User: The target is a DNA-binding GntR family transcriptional regulator from Alphaproteobacteria. Where does this nanobody sit on it?

Target: MAGDAIADLFVDRILEGLNAPGSRLTEREIASVAGCTHARAREALHHLEKAGAVRMFRHRGAVVLSAEDAPPQEIEAVWARLLSLLETLAGERLSASNSDLDARARFAAETAQLDRLGALAGDLKLTVLLKRLALHRAIVSVSA

Starting nanobody: EVQLVESGGGLVQAGGSLRLSCVASGITLRSRVLAWYRQPPGNERDWVATIYRDHLLYADSVKGRFTVSRDNAKNTLYLQMNSLEPEDTATYYCWDPDAKIWGQGTLVTVSS

Modelled complex:
Amino acid sequence: MAGDAIADLFVDRILEGLNAPGSRLTEREIASVAGCTHARAREALHHLEKAGAVRMFRHRGAVVLSAEDAPPQEIEAVWARLLSLLETLAGERLSASNSDLDARARFAAETAQLDRLGALAGDLKLTVLLKRLALHRAIVSVSA
Amino acid sequence: EVQLVESGGGLVQAGGSLRLSCVASGITLRSRVLAWYRQPPGNERDWVATIYRDHLLYADSVKGRFTVSRDNAKNTLYLQMNSLEPEDTATYYCWDPDAKIWGQGTLVTVSS
């Protein structure tokens, strides 16, 4: 996940469509939800950016990523190449998720598999990159 | 049309326990962020706890003593308050940050 309790809450909100792709996510909203200081809310925004859920703006807080942030074809091409590499190193393939799951549940299941493949492959950096791509792909799928 | 109605407040001795309820209408709690706030006499509202899905967040002042939970079948949010102290005296409110709706509040008084 994003590695921060407040940021993890907002990843789930984004994947459930409560914070739409392309919409603003402000320090004020985060502080209101979590009852924290603006400094703590900004810290959560940085965790969200590091996870690949938002892009930071100086005057606006953050914007939830959308298809406008990168062409979907480029994201999918990079995803396919990096995933193939991780699978080769791990000796195992990523299993398709249950199509009945919503975006949040599909992302959680996919992330758990990526962590397992990363452990088998012994490649933490590749796993982190794939998880960032997985989140971006999942967020875009909510709006598509 | 979202409405939040708190209940369960009252007078309790220090060290005692109390469970607050917040009944929601117009929303399904399973998919909503809900929070408890409290307003001590003469002071601003302070955040107490937040629940969203499996995410449970607590203010430092109540960690280990208070538990937030929900019953989706009854569309009700709970706040279990244990080891109450006089400093916990406040009007307790439900808050839905997405709908920007407060409940009417329920008074908790903790006597020494």

Advisor: On a mostly helical site spanning target A5 to L18 and A31 to G35, plus R104. Numbering runs sequentially along each chain, not by an antibody scheme. Nothing here is synthesized or tested; structures and binding effects are predictions.

User: What do binder mutations R53->N and P97->K do to the interaction?

Advisor: They are predicted to loosen it greatly. R53 in CDR2 forms a salt bridge with target E16, and P97 in CDR3 rests against target V33. Both contacts may suffer, but the candidate has no reliable pose to examine.

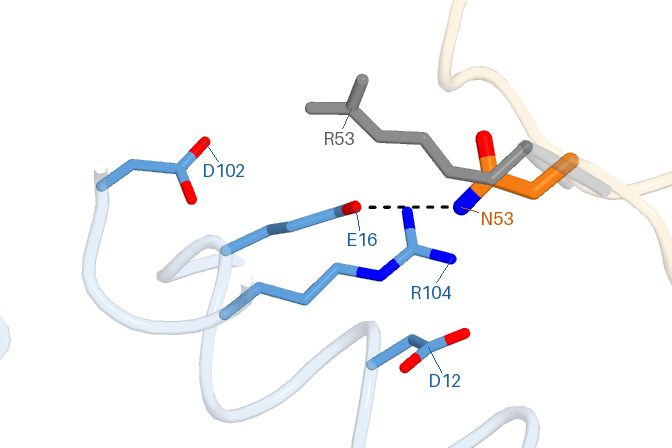
R53->N near target E16 and R104, with the old side chain gray, the new one orange and target residues blue. Each close-up shows one of several predicted models, with close polar atoms joined by dashes; the text goes by what most predictions agree on, which may be fewer bonds.

User: Which binds more strongly, the start or a candidate with R53->Y and L57->M?

Advisor: The start, by a wide predicted margin. Tyrosine cannot keep R53's salt bridge, and flexible methionine may fit less snugly where L57, in CDR2, meets target L9 and A34. The new contacts are uncertain.

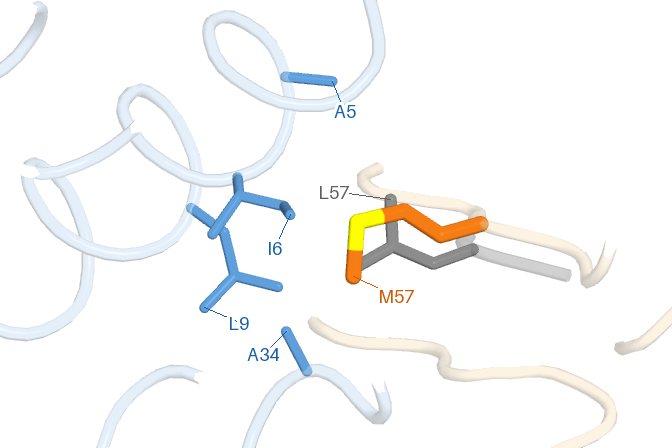
L57->M near target L9 and A34.

User: Does the nanobody hold on more tightly with V33->I and D98->T?

Advisor: Seemingly not; its modelled grip loosens sharply. Binder V33, in CDR1, touches target R13 and V33, while D98, in CDR3, pairs with that arginine. Added bulk or lost charge could be responsible, though no dependable structure emerges.

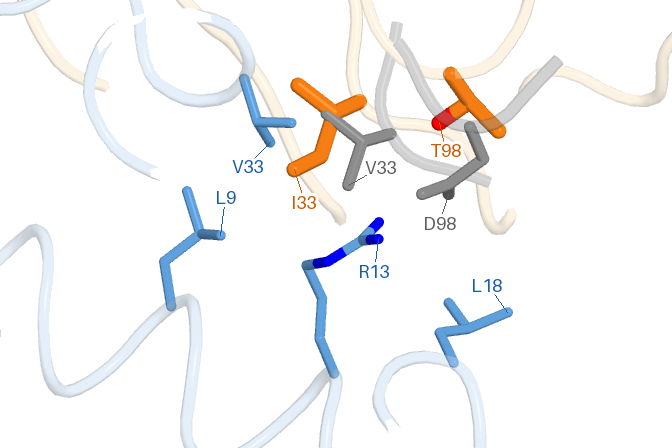
V33->I and D98->T near target R13 and V33.

User: What are Y52->Q, R53->K and H55->I likely to do to binding?

Advisor: The prediction is much weaker binding, with no clear placement. In CDR2, Y52 lies against target L9, D12, R13 and L18, and H55 hydrogen-bonds to target D12. Lysine preserves R53's charge, but both rings disappear.

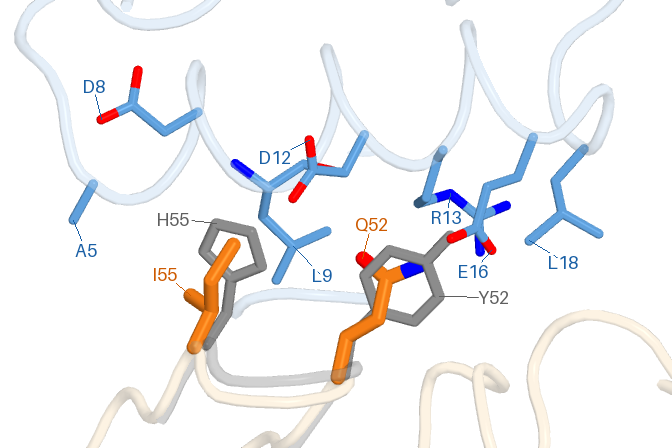
Y52->Q and H55->I overlaid on the earlier pose, near target L9, D12 and R13.

User: Is Y52->I with L57->Y worth pursuing?

Advisor: No, it is expected to bind far worse. Both original residues touch target L9. Removing one ring and adding another may spoil that fit, although the resulting arrangement is unclear.

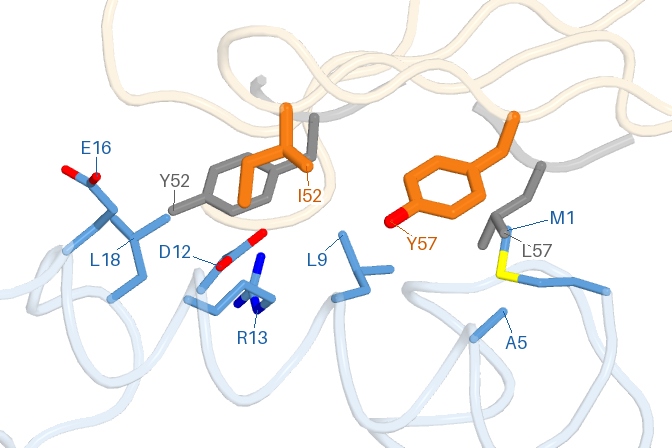
Y52->I and L57->Y near target A5, L9 and D12.

User: What do T50->R and D98->L do to the interaction?

Advisor: They loosen it severely in the prediction, leaving no trustworthy pose. T50, in CDR2, hydrogen-bonds to the backbone of target V33. Arginine may crowd that spot, and leucine cannot form D98's salt bridge to target R13.

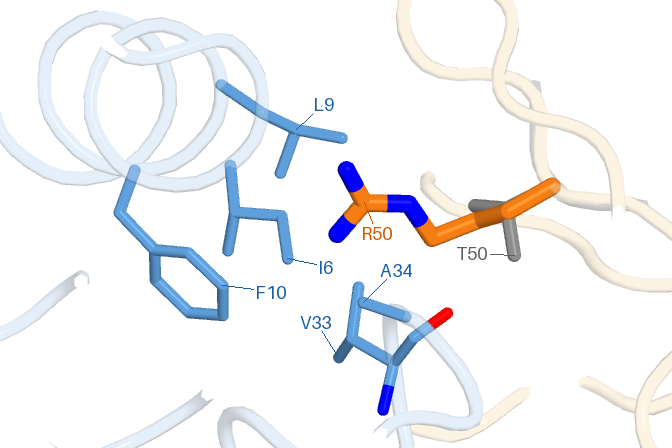
T50->R overlaid on the earlier pose, near target L9, V33 and A34.

User: How does T50->D with P97->R rank against the start?

Advisor: The start is predicted to bind much more strongly. T50 and P97 both lean on target V33, so charges beside this hydrophobic residue are plausibly costly. Where the new side chains settle is unresolved.

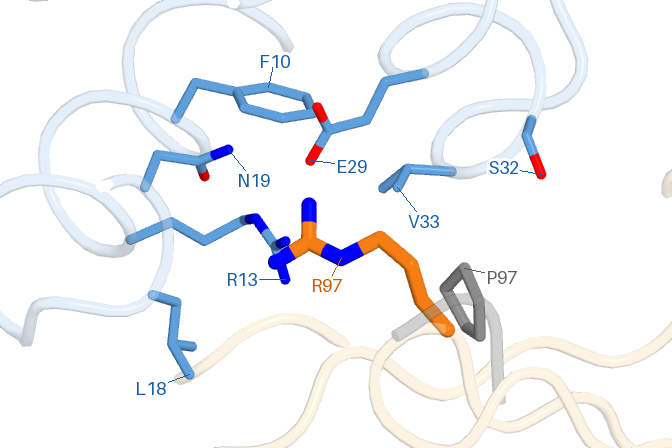
P97->R overlaid on the earlier pose, near target R13, E29 and V33.

User: Do T50->V and Y52->W give a tighter hold?

Advisor: Apparently not; the computed hold is far looser and the geometry uncertain. Valine lacks T50's hydrogen-bonding hydroxyl, and tryptophan may be too large for Y52's place beside target L9 and L18.

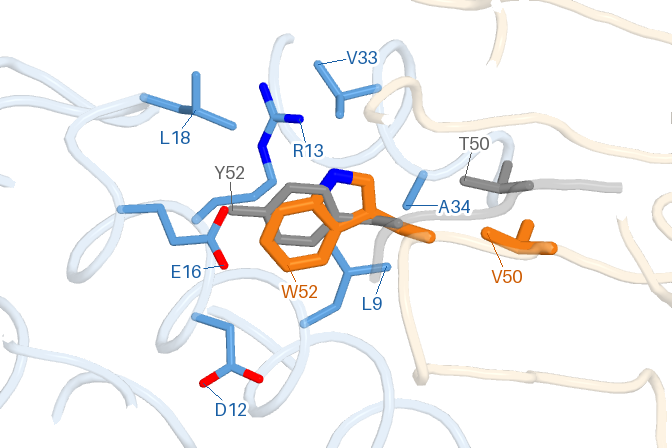
Y52->W and T50->V near target L9, L18 and V33.

User: What is the likely effect of R32->S and Y52->F?

Advisor: Enhanced predicted binding, making this the best design so far, and both carry forward. F52 keeps tyrosine's contacts with target L9, D12, R13 and L18 but loses its hydrogen bond to target E16, suggesting the ring matters more than the hydroxyl. Binder position 32, in CDR1, has no steady contact either way, but may contribute indirectly.

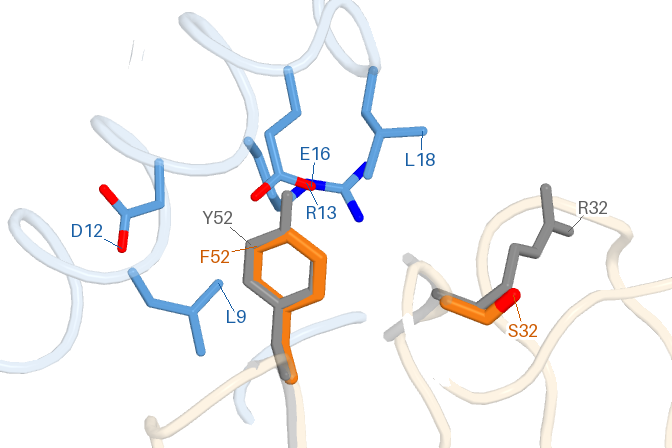
Y52->F and R32->S, with target L9, D12, R13, E16 and L18.

User: Is adding T28->I and H55->N worthwhile?

Advisor: No, predicted binding is worse. Position 28, in CDR1, makes no lasting contact before or after. N55 keeps histidine's hydrogen bond to target D12 and contact with L9, but no longer reaches D8. Binder T50 also loses its hydrogen bond.

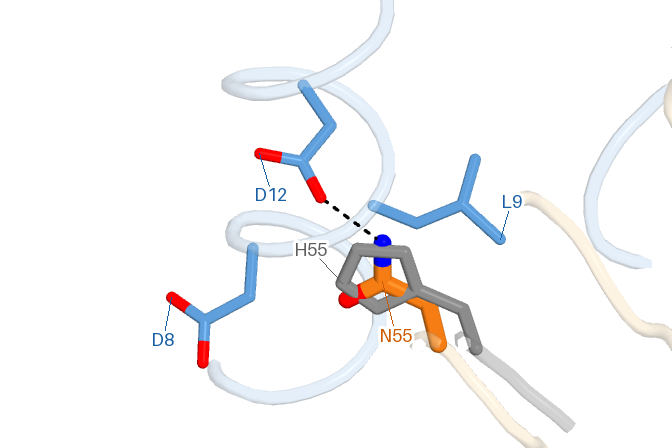
H55->N near target D8, L9 and D12.

User: What does H55->N do when paired with P97->V?

Advisor: Together they greatly loosen the modelled interaction. The target D8 contact and binder T50's hydrogen bond disappear again, while V97 touches target V33 as proline does. Contacts don't explain the larger drop; proline's rigidity may matter.

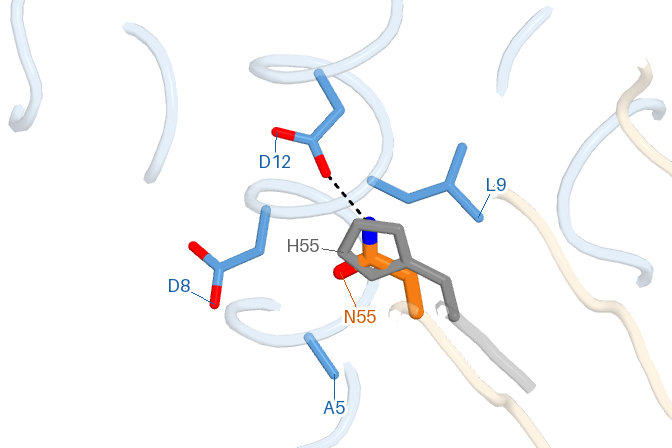
H55->N near target A5, D8, L9 and D12.

User: Which is stronger, the best design so far or its candidate with R53->S and L57->Y?

Advisor: The best design so far, by a large computed margin. Serine gives up the salt bridge to target E16, and tyrosine may crowd leucine's spot against target M1, L9 and A34. The candidate cannot be placed reliably.

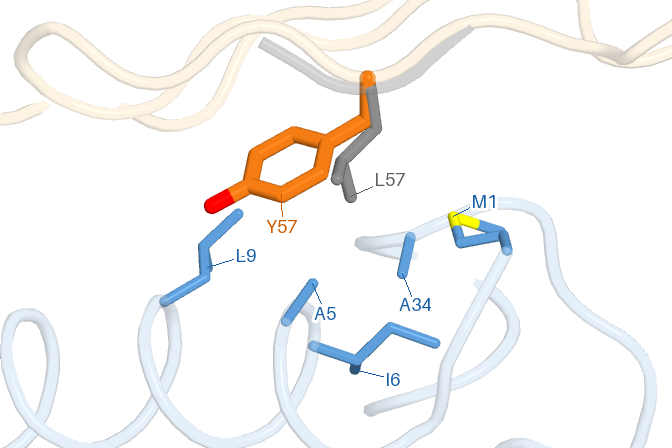
L57->Y overlaid on the earlier pose, near target M1, L9 and A34.

User: Does a candidate with V33->S, L57->Q and D98->Y grip more tightly?

Advisor: Seemingly not; its predicted grip is much weaker and its pose doubtful. Binder V33 and D98 both engage target R13, and L57 covers a hydrophobic patch. Losing the charge and two nonpolar side chains may undermine both areas.

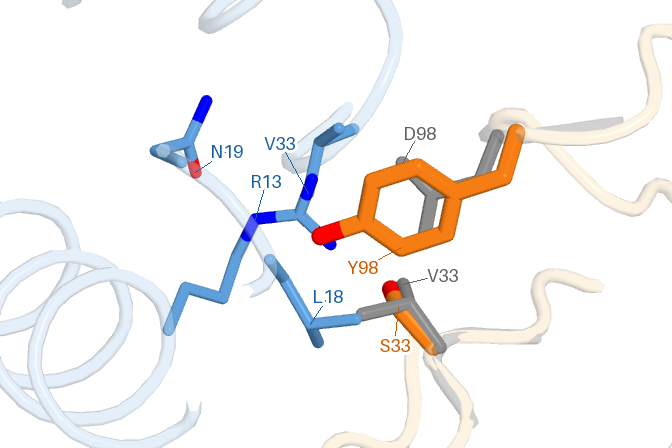
D98->Y and V33->S overlaid on the earlier pose, near target R13 and V33.

User: What are F52->L and D98->N likely to do?

Advisor: Diminish binding greatly, according to the prediction. The ring beside target L9, D12, R13 and L18 goes, as does the charge pairing with target R13. Either loss could matter, and there is no convincing pose to inspect.

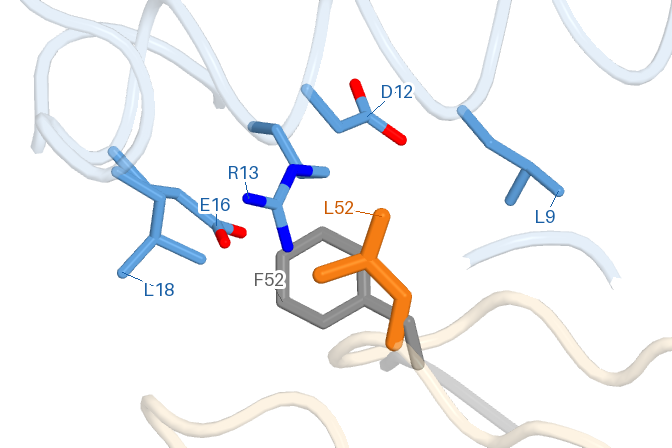
F52->L near target L9, R13 and L18.

User: Is S31->N with L57->I worth pursuing?

Advisor: No, it is computed to bind worse. S31, in CDR1, grazes target E16 and L18, while N31 brushes only L18. I57 keeps target L9 but trades M1 and A34 for I6, so side-chain branching may matter here.

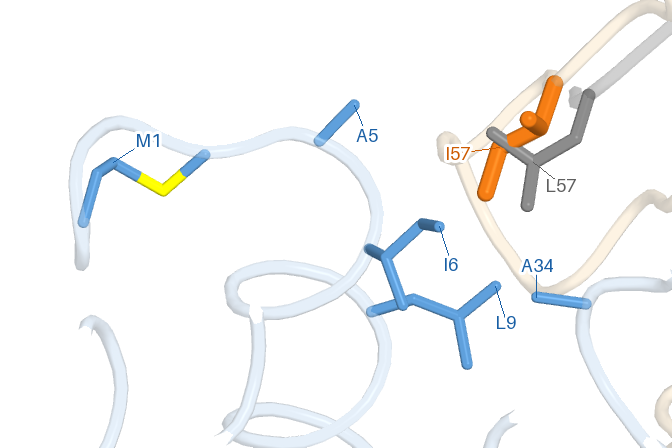
L57->I near target I6, L9 and A34.

User: What does S31->N with R53->L do to the interaction?

Advisor: It tightens the predicted interaction, and both mutations are kept. N31 again only brushes target L18. R53 pairs with target E16 but sits near the positive target R104; L53 instead nestles against target D12, E16 and R104. Packing without repulsion may outweigh the lost salt bridge, though no candidate isolates this mutation.

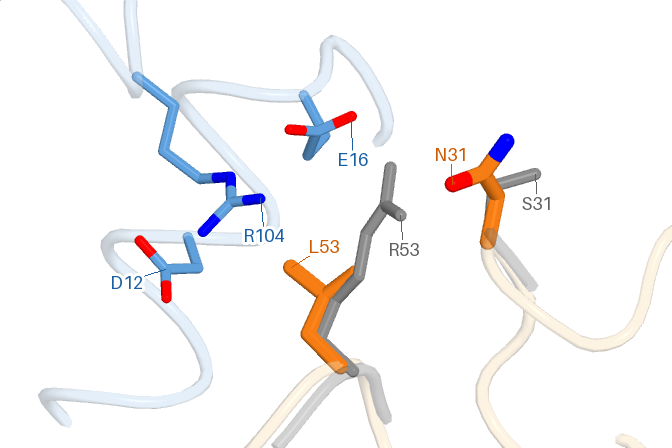
R53->L and S31->N, with target D12, E16 and R104.

User: How does adding V33->T, D54->S and K100->E rank against the best design so far?

Advisor: The candidate appears stronger in the prediction, so all three stay. Binder T33 hydrogen-bonds to target R13, which valine only rests against. Positions 54 in CDR2 and 100 in CDR3 have no steady contact before or after. Binder Y37 gains a hydrogen bond to target S32's backbone, and binder T50 gains packing against target V33. The mutations' contributions cannot be separated.

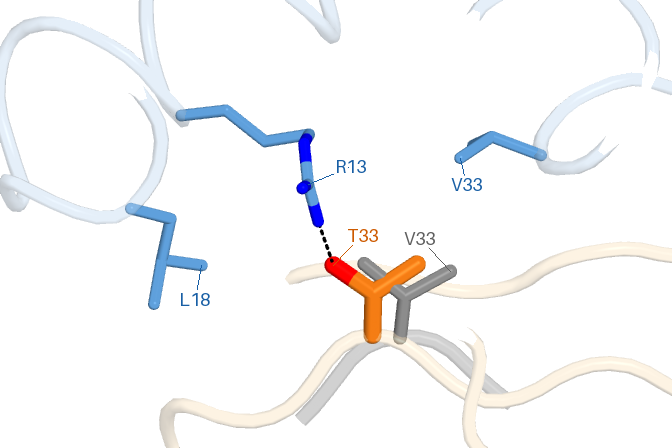
V33->T near target R13, L18 and V33.

User: Which design is best overall?

Advisor: That one, predicted to bind far better than the start, with a confidently modelled interface. It carries S31->N, R32->S, V33->T, Y52->F, R53->L, D54->S and K100->E.

Final nanobody: EVQLVESGGGLVQAGGSLRLSCVASGITLRNSTLAWYRQPPGNERDWVATIFLSHLLYADSVKGRFTVSRDNAKNTLYLQMNSLEPEDTATYYCWDPDAEIWGQGTLVTVSS

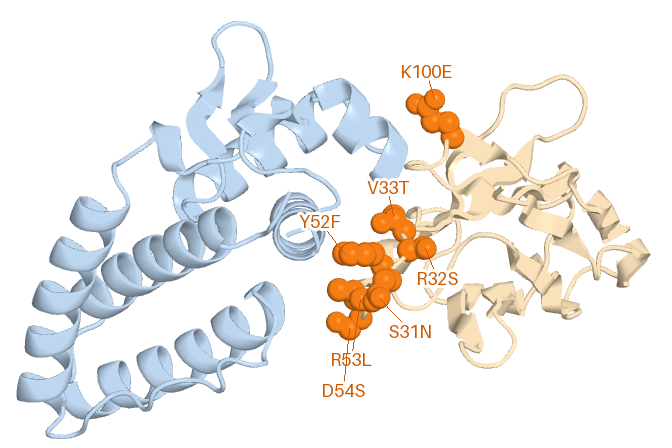
The final complex, with the target pale blue, the binder pale orange and side chains differing from the start as orange spheres.

User: What does this target want from a binder?

Advisor: The predictions favor a CDR2 that fits closely around target L9 and D12: phenylalanine at 52, leucines at 53 and 57, and histidine at 55 to pack and hydrogen-bond. Target R13 suits polar partners, namely binder T33's hydroxyl and D98's negative charge. The target stretch from S32 to G35 is held by the binder's compact T50 and P97, together with framework Y37 and W47.

They disfavor candidates that put charges at binder positions 50 or 97, remove the charge at 98, lose or enlarge the ring at 52, or replace H55 or L57. Every candidate combines mutations, so these preferences for individual positions remain inferences.